# Side-chain swaps in a minibinder against YwzG

Target, the bacterial DNA-binding protein YwzG: MGNERELLKGNTPTLILAVLEEMPMHGYAIAQAIEKRSGDILKFKYGTLYPALYSLESAGLIAGQWEHLESERPRKTYSITEAGQAELSKRTAAWSLFSMAVNNIIEGVKREQPA

Starting design, a minibinder of 94 residues: GIMTEKEFEEKFEEVLEKIAKLLRSKLPVAKIMEKQANLLDNFLSDAKKRMKLTNAHKRYLMRKIKKVLKENAKPKDYPHYKEFLFAMLDEEFQ

Modelled complex:
Amino acid sequence: MGNERELLKGNTPTLILAVLEEMPMHGYAIAQAIEKRSGDILKFKYGTLYPALYSLESAGLIAGQWEHLESERPRKTYSITEAGQAELSKRTAAWSLFSMAVNNIIEGVKREQPA
Amino acid sequence: GIMTEKEFEEKFEEVLEKIAKLLRSKLPVAKIMEKQANLLDNFLSDAKKRMKLTNAHKRYLMRKIKKVLKENAKPKDYPHYKEFLFAMLDEEFQ
């Protein structure tokens, strides 16, 4: 419960871009896709998701299209942009390098134990 | 204690005043949204503990939110704030 917030810290933009690379989605669908693809480990309220969506759109990394503007409840569909795809690739590469470095340190501790 | 309908409305007016102040500030929109979310979450968490919330309460909150946004948000930002806050209410009233 509180651990989701710690696991999501710093990674929310990457997760949003990753699910939108597959297909355009409404905000609720993005939250559901993140939860499903993480094996129900990463969950968050839409209230924390929306400011990240707004920031990504402002930076030109995703684009929003309003649907049902005539209704009481218009909805916005988000899609990843070319700049967003480049940013996702950069973030994914950085994460891979960071994950490797951390794992080397953790496994290095185990490797040095038998002295 | 139990929250009366009068107390519910009075406490939400305090929230709306804070939302209006945020909307007139120089803070970035995303930061304003984060602060609005905290205000709404705190209000709804307290109200849920102290009364039974109904769809009539949800409609009241939506109406008041539309008014404060219309009066205080820049026109270009209004649909973003409305979508955000209404989505939060949808989630909280599930």
């Amino acid at each position: 419960m509180g651990n989701e917030r710690e696991l999501l810290k710093g990674n929310t933009p990457t997760l949003i871009l990753a699910v939108l690379e597959e297909m355009p989605m409404h905000g609720y669908a993005i939250a559901q896709a993140i939860e499903k693809r993480s094996g129900d480990i990463l969950k968050f309220k839409y209230g924390t998701l929306y400011p990240a969506l707004y920031s990504l759109e402002s930076a030109g990394l995703i684009a929003g299209q309003w649907e049902h503007l005539e209704s009481e409840r218009p909805r916005k569909t988000y899609s990843i942009t070319e700049a967003g795809q480049a940013e996702l690739s950069k973030r994914t590469a950085a994460w891979s390098l960071f994950s490797m470095a951390v794992n080397n340190i953790i496994e290095g501790v185990k490797r040095e134990q038998p002295a | 204690g139990i929250m009366t309908e009068k107390e519910f409305e009075e406490k939400f007016e305090e929230v709306l005043e804070k939302i209006a102040k945020l909307l007139r500030s120089k803070l970035p929109v995303a930061k304003i949204m984060e602060k609005q979310a905290n205000l709404l979450d705190n209000f709804l968490s307290d109200a849920k503990k102290r009364m039974k919330l109904t769809n009539a309460h949800k409609r009241y909150l939506m109406r008041k939110i539309k008014k404060v946004l219309k009066e205080n948000a820049k026109p270009k930002d209004y649909p973003h704030y409305k979508e955000f806050l209404f989505a939060m209410l949808d989630e909280e009233f599930q």

The site centred on the target's helical residues Y46, G47, Y50, P51 and Y54, together with W66 and K76 on strands and K45 and R73 in loops. Binder helix 2 lay against target Y50, P51 and Y54, while helix 4 reached from target W66 to Y46. Salt bridges joined binder D41 to target K45 and binder D90 to target R73. Every structure and binding outcome described here was computed rather than measured.

## 1. E83K/E92N

The predicted effect of E83K/E92N, both in helix 4, was strongly negative. Binder E83 had rested against target Y50 and W66, while E92 only grazed target K45. The variant could not be placed reliably on the target, so there were no new contacts to explain the result.

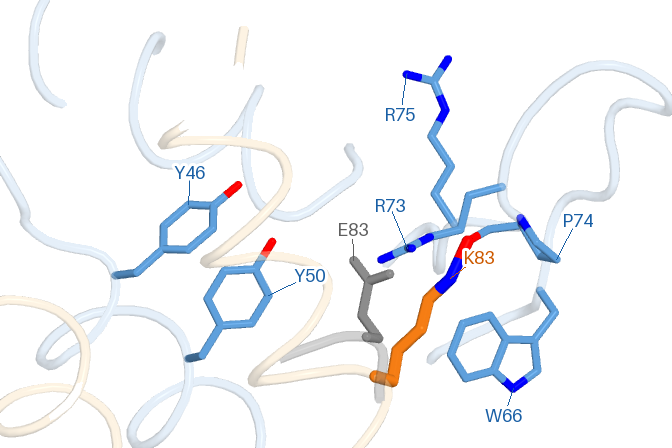
The E83K swap, with the old side chain in gray, the new one in orange, and target residues including Y50, W66 and R73 in blue. The close-ups each come from a single predicted structure, whose polar contacts are dashed; a bond that most other predictions lack is treated as absent in the text.

## 2. M33F/E83L

With M33F/E83L the modelled interface improved greatly, and both swaps were carried forward. Binder L83 kept the glutamate's contacts with target Y50 and W66 and added target K76. In helix 2, F33 retained target P51 and Y54 but lost Y50. Leucine plausibly suited the aromatic surface because it covered the rings without burying a charge, although this variant alone could not apportion the gain.

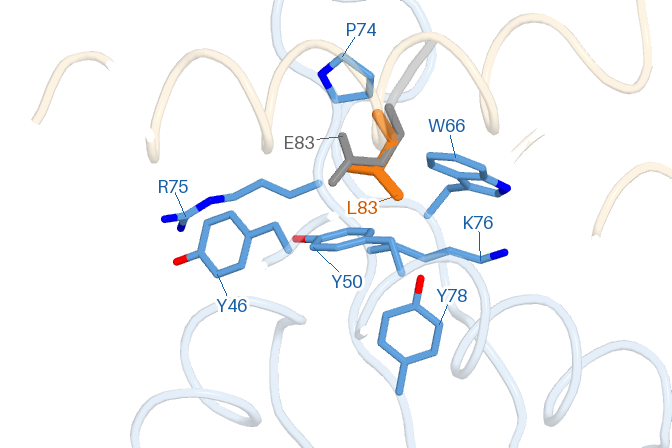
E83L among target residues including Y50, W66 and K76.

## 3. F86E

The F86E variant was predicted to bind far worse than the best design so far. Binder F86, in helix 4, had leaned on target R73, and with glutamate there, no dependable binding arrangement emerged. An aromatic ring can lie against an arginine, and an opposite charge was apparently no substitute.

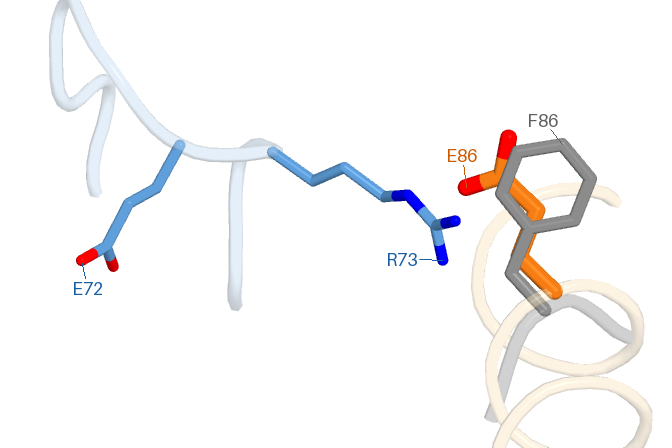
F86E beside target E72 and R73.

## 4. H80Y/F84M

The helix 4 swaps H80Y/F84M made the modelled interaction stronger, giving a new best design so far. Binder Y80 touched target Y54 and W66, as histidine had, and also reached target K76 with a hydrogen bond. Binder M84 held on to target Y50 and P51 but left G47, while binder A87 gained target Y46. Tyrosine's reach, methionine's flexibility or both may have helped.

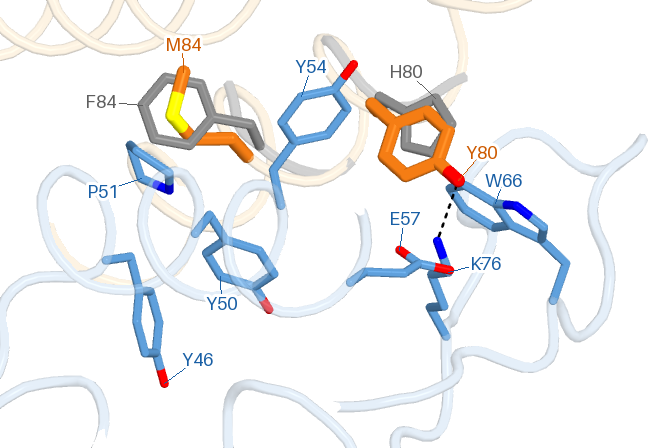
H80Y/F84M with target residues including Y50, P51, Y54, W66 and K76.

## 5. F86L/M88G

F86L/M88G was predicted to be highly damaging. Binder L86 only skimmed target E72 and R73, where phenylalanine had sat against the arginine. Binder M88 had covered target Y46 and G47, but glycine hardly reached Y46. Both swaps thinned the packing, and glycine may also have destabilized helix 4 by making its backbone more flexible.

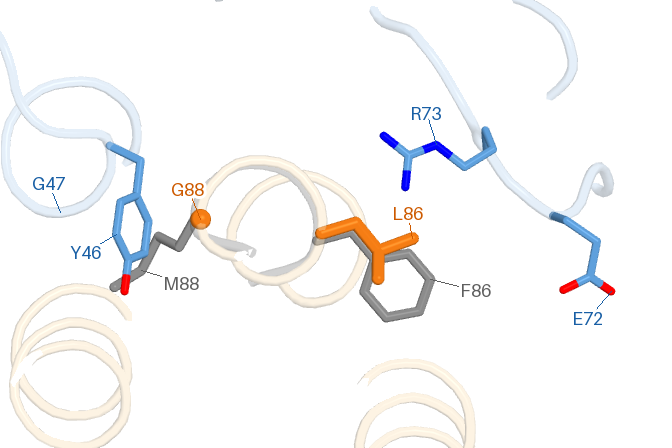
F86L/M88G near target Y46, G47, E72 and R73.

## 6. Y80L/E91Y

The modelled interface deteriorated sharply with Y80L/E91Y. Binder L80 met target Y50 and W66, giving up Y54 and the hydrogen bond to K76. Further along helix 4, binder Y91 still touched target Y46 but lacked the glutamate's hydrogen bond to its backbone. Such bonds help fix a helix's position, so either loss could have contributed.

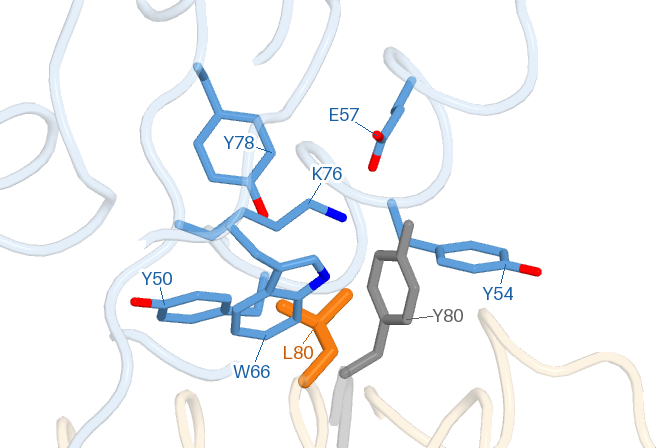
Y80L among target residues including Y50, Y54, W66 and K76.

## 7. L83E

L83E, a return to the starting residue, had a large negative predicted effect. The glutamate kept target Y50 and formed a hydrogen bond to the backbone of target K76, but lost the leucine's contact with target W66. Binder M84 and A87 also came away from target P51 and Y50, respectively. This isolated swap suggested that nonpolar coverage of the aromatic patch was worth more than the new hydrogen bond.

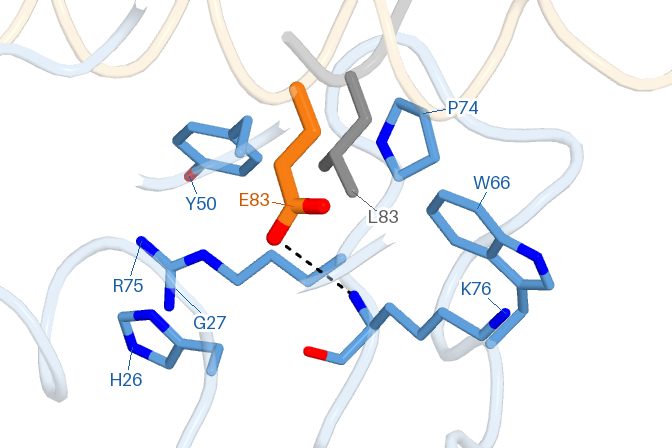
L83E with target residues including Y50, W66 and K76.

## 8. A87Y/D90E

The variant A87Y/D90E was predicted to bind much worse. Binder Y87 preserved the alanine's contacts with target Y46 and Y50 and added a hydrogen bond to the backbone of target P74. Binder E90 lost the aspartate's salt bridge to target R73, and binder M62 also left that arginine. The bulky tyrosine may have disturbed the fit against this loop, but its effect was not isolated.

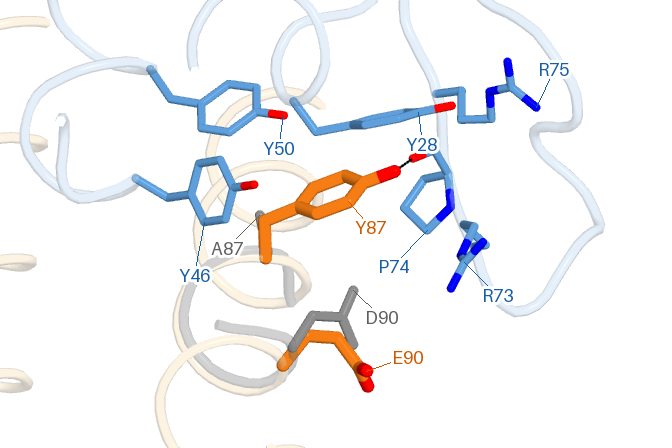
A87Y/D90E near target residues including Y46, Y50, R73 and P74.

## 9. P79W/L83D

With P79W/L83D, the modelled interaction got weaker. Binder W79, early in helix 4, stayed on target W66 and traded target L69 for P74. Binder D83 made a hydrogen bond to target Y50 but no longer reached W66 or K76. A short, charged side chain probably covered the aromatic patch poorly, though the tryptophan's share remained unknown.

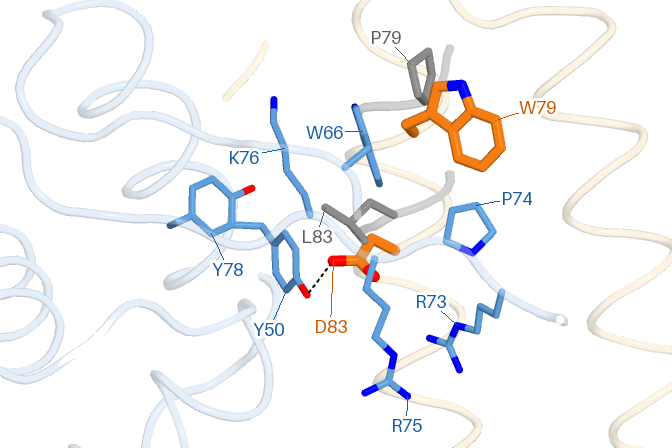
P79W/L83D with target residues including Y50, W66, P74 and K76.

## 10. F86Q/E91L

The predicted effect of F86Q/E91L was markedly negative. Binder Q86 still lay against target R73, and binder L91 against target Y46. However, leucine's side chain cannot accept a hydrogen bond, and the link to the Y46 backbone disappeared. That was one possible cost, alongside the removal of the ring at binder position 86 and binder M84's separation from target P51.

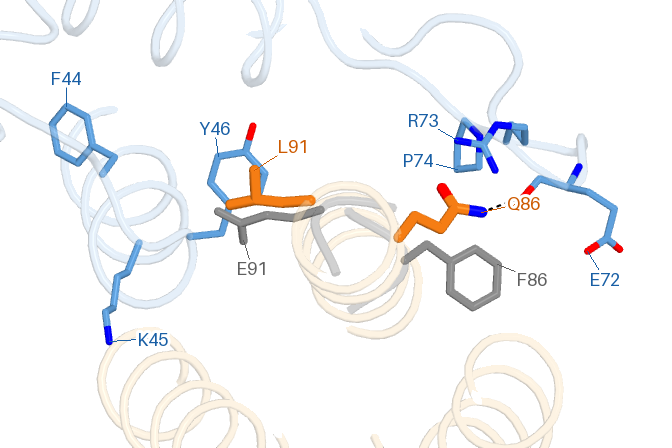
F86Q/E91L beside target residues including K45, Y46 and R73.

## 11. L83Y

On its own, L83Y was predicted to be severely damaging. Like leucine, the tyrosine contacted target Y50 and W66, and it added a hydrogen bond to the backbone of target G27. It lost target K76, however, and binder F86 slipped off target R73. The ring was perhaps too long or rigid, suggesting that shape mattered here as well as polarity.

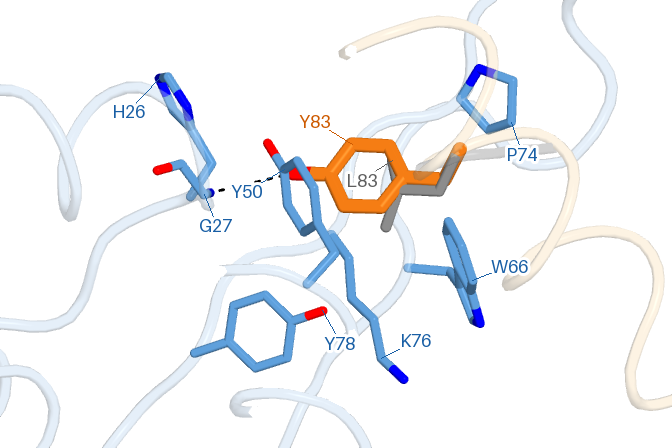
L83Y among target residues including G27, Y50, W66 and K76.

## 12. Y80H/L83E

Y80H/L83E restored two starting residues, and the modelled interface deteriorated greatly. Binder H80 retained only target Y54, losing W66 and K76. Binder E83 touched both target Y50 and W66 this time, with a hydrogen bond to the backbone of target K76. Taken with L83E alone, this suggested that glutamate was a poor partner for these rings even when it reached them.

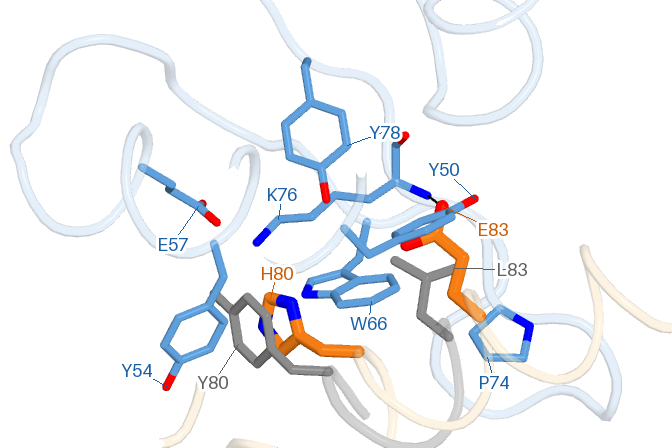
Y80H/L83E with target residues including Y50, Y54, W66 and K76.

## 13. K66N/A87L

K66N/A87L was predicted to bind far worse. Binder K66, in helix 3, had formed a salt bridge with target E72, and binder A87 had nestled against target Y46 and Y50. The variant's placement was too uncertain to assign contacts. Crowding by leucine would fit the earlier result with tyrosine at position 87, but removing the lysine's charge could also have mattered.

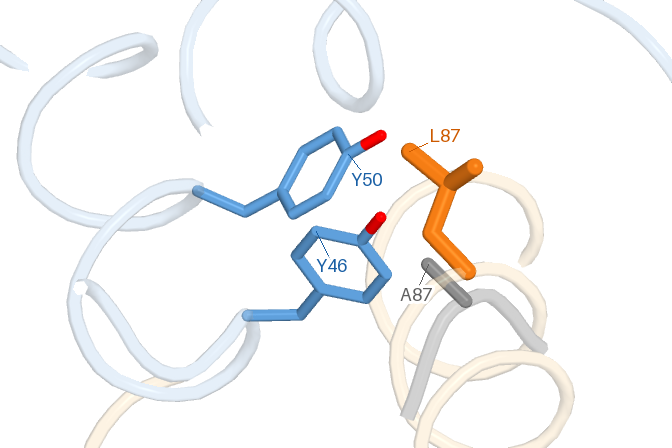
A87L beside target Y46 and Y50, with the variant superimposed on the earlier design's pose.

## 14. D41L/K82V

The modelled interaction became much weaker with D41L/K82V. In helix 2, binder D41 had only brushed target K45, and leucine found no lasting partner. In helix 4, valine replaced the hydrogen bond from binder K82 to the backbone of target E72 with a contact to target P74. Losing that bond may have loosened the hold on the loop, though the contacts did not clearly explain so large a drop.

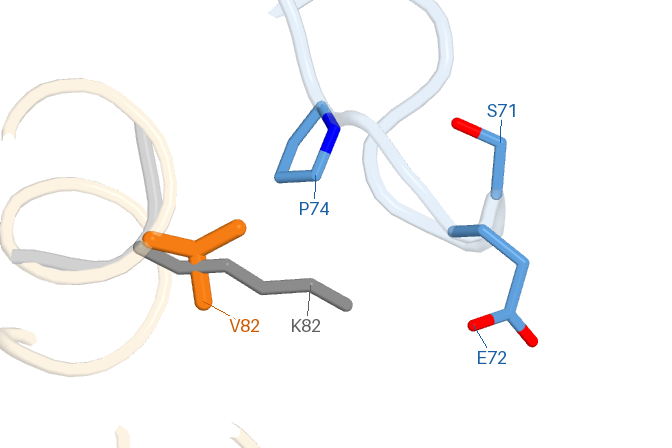
K82V near target S71, E72 and P74.

## 15. F33M

The reversion F33M was predicted to be advantageous and was carried forward. Binder M33 kept target P51 and Y54 and regained Y50, perhaps because a flexible chain followed this surface better than a rigid ring. Binder E34 returned to target P51, and binder Y80 gained a hydrogen bond to target E57. The result pointed to E83L as the source of the gain in variant 2: a successful pair can include an unhelpful swap.

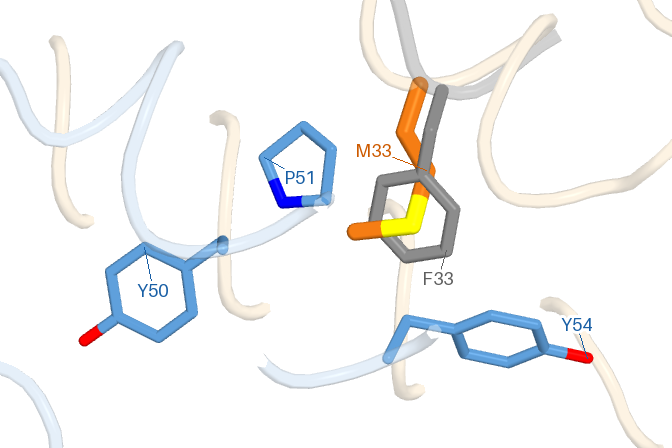
F33M against target Y50, P51 and Y54.

## 16. A30R/F86V

A30R/F86V was predicted to be tolerated, performing about as well as the best design so far, and was not kept. In helix 2, binder R30 turned the alanine's marginal contacts into packing against target P51 and S55, with a hydrogen bond to S55. Binder F86 by now only grazed target E72 and R73, as did valine. Either both swaps mattered little or their effects cancelled.

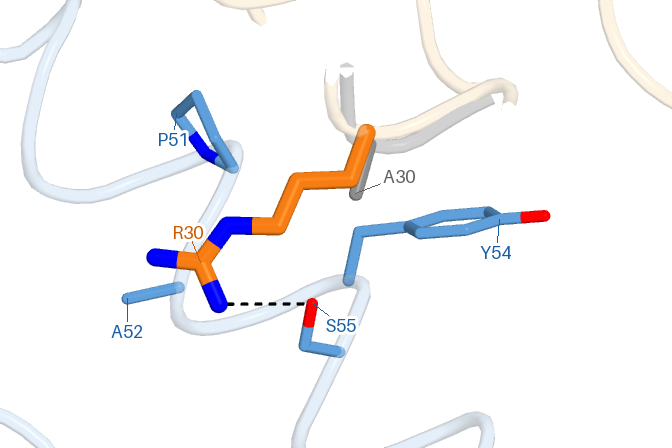
A30R with target P51, A52, Y54 and S55.

## 17. D41Q

D41Q left predicted binding essentially unchanged, and the aspartate stayed. Binder D41 formed a salt bridge with target K45 in the best design so far, whereas glutamine made no persistent contact. The bridge therefore seemed to contribute little, as is common when water competes for both charges.

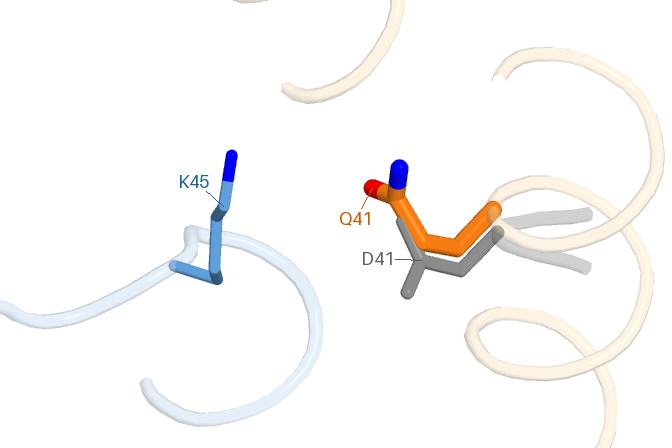
D41Q beside target K45.

## 18. Y80E/D90E

The predicted effect of Y80E/D90E was roughly neutral, and neither swap was retained. Binder E80 still lay against target Y54 and W66. In place of the tyrosine's hydrogen bonds, it formed a salt bridge with target K76 and sat near the like charge of target E57, so attraction and repulsion may have balanced. Binder E90 preserved the bridge to target R73, hinting that A87Y had been the greater problem in variant 8.

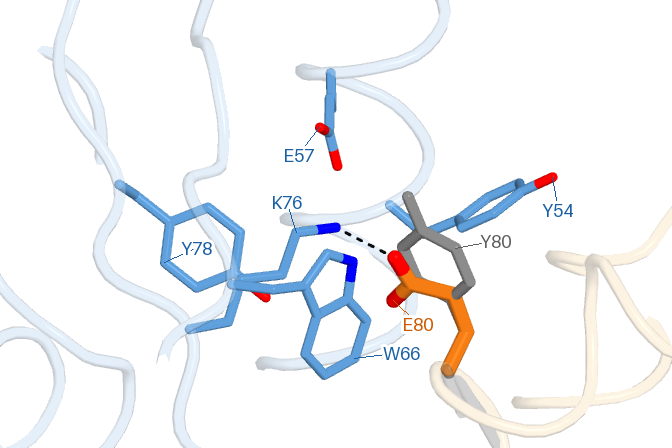
Y80E among target residues including Y54, E57, W66 and K76.

## The final design and what the target favored

The best design overall was variant 15, which differed from the start by H80Y/E83L/F84M. It was predicted to bind far better than the starting design, and its interface was modelled with confidence.

Final sequence: GIMTEKEFEEKFEEVLEKIAKLLRSKLPVAKIMEKQANLLDNFLSDAKKRMKLTNAHKRYLMRKIKKVLKENAKPKDYPYYKLMLFAMLDEEFQ

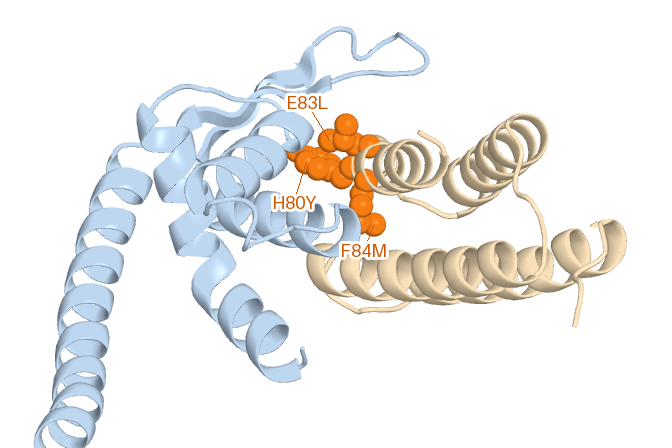
The whole final complex, with the target in pale blue, the binder in pale orange and the side chains changed by H80Y/E83L/F84M as orange spheres.

The predictions favored a binder that covered target Y46, Y50, P51, Y54 and W66 with well-fitted, mostly nonpolar side chains from helices 2 and 4. The clearest preferences were leucine at binder position 83, against target Y50 and W66, and methionine over phenylalanine at 33. Binder Y80 and M84 were favored as a pair. Position 80 appeared to suit a side chain that lay on target Y54 and W66 while offering a polar tip to target K76.

Paired swaps gave less certain support for keeping the binder's small A87, the packing of M88, and E91 as a partner for the target's Y46 backbone. The salt bridge from binder D41 appeared dispensable. The predictions argued most directly against glutamate or tyrosine at 83 and glutamate at 86. Variants with other charges at 83, bulk at 87, glycine at 88 or a hydrophobic residue at 91 also fared poorly, as did D41L/K82V, and an extra hydrogen bond did not appear to make up for a poorer fit on the aromatic surface.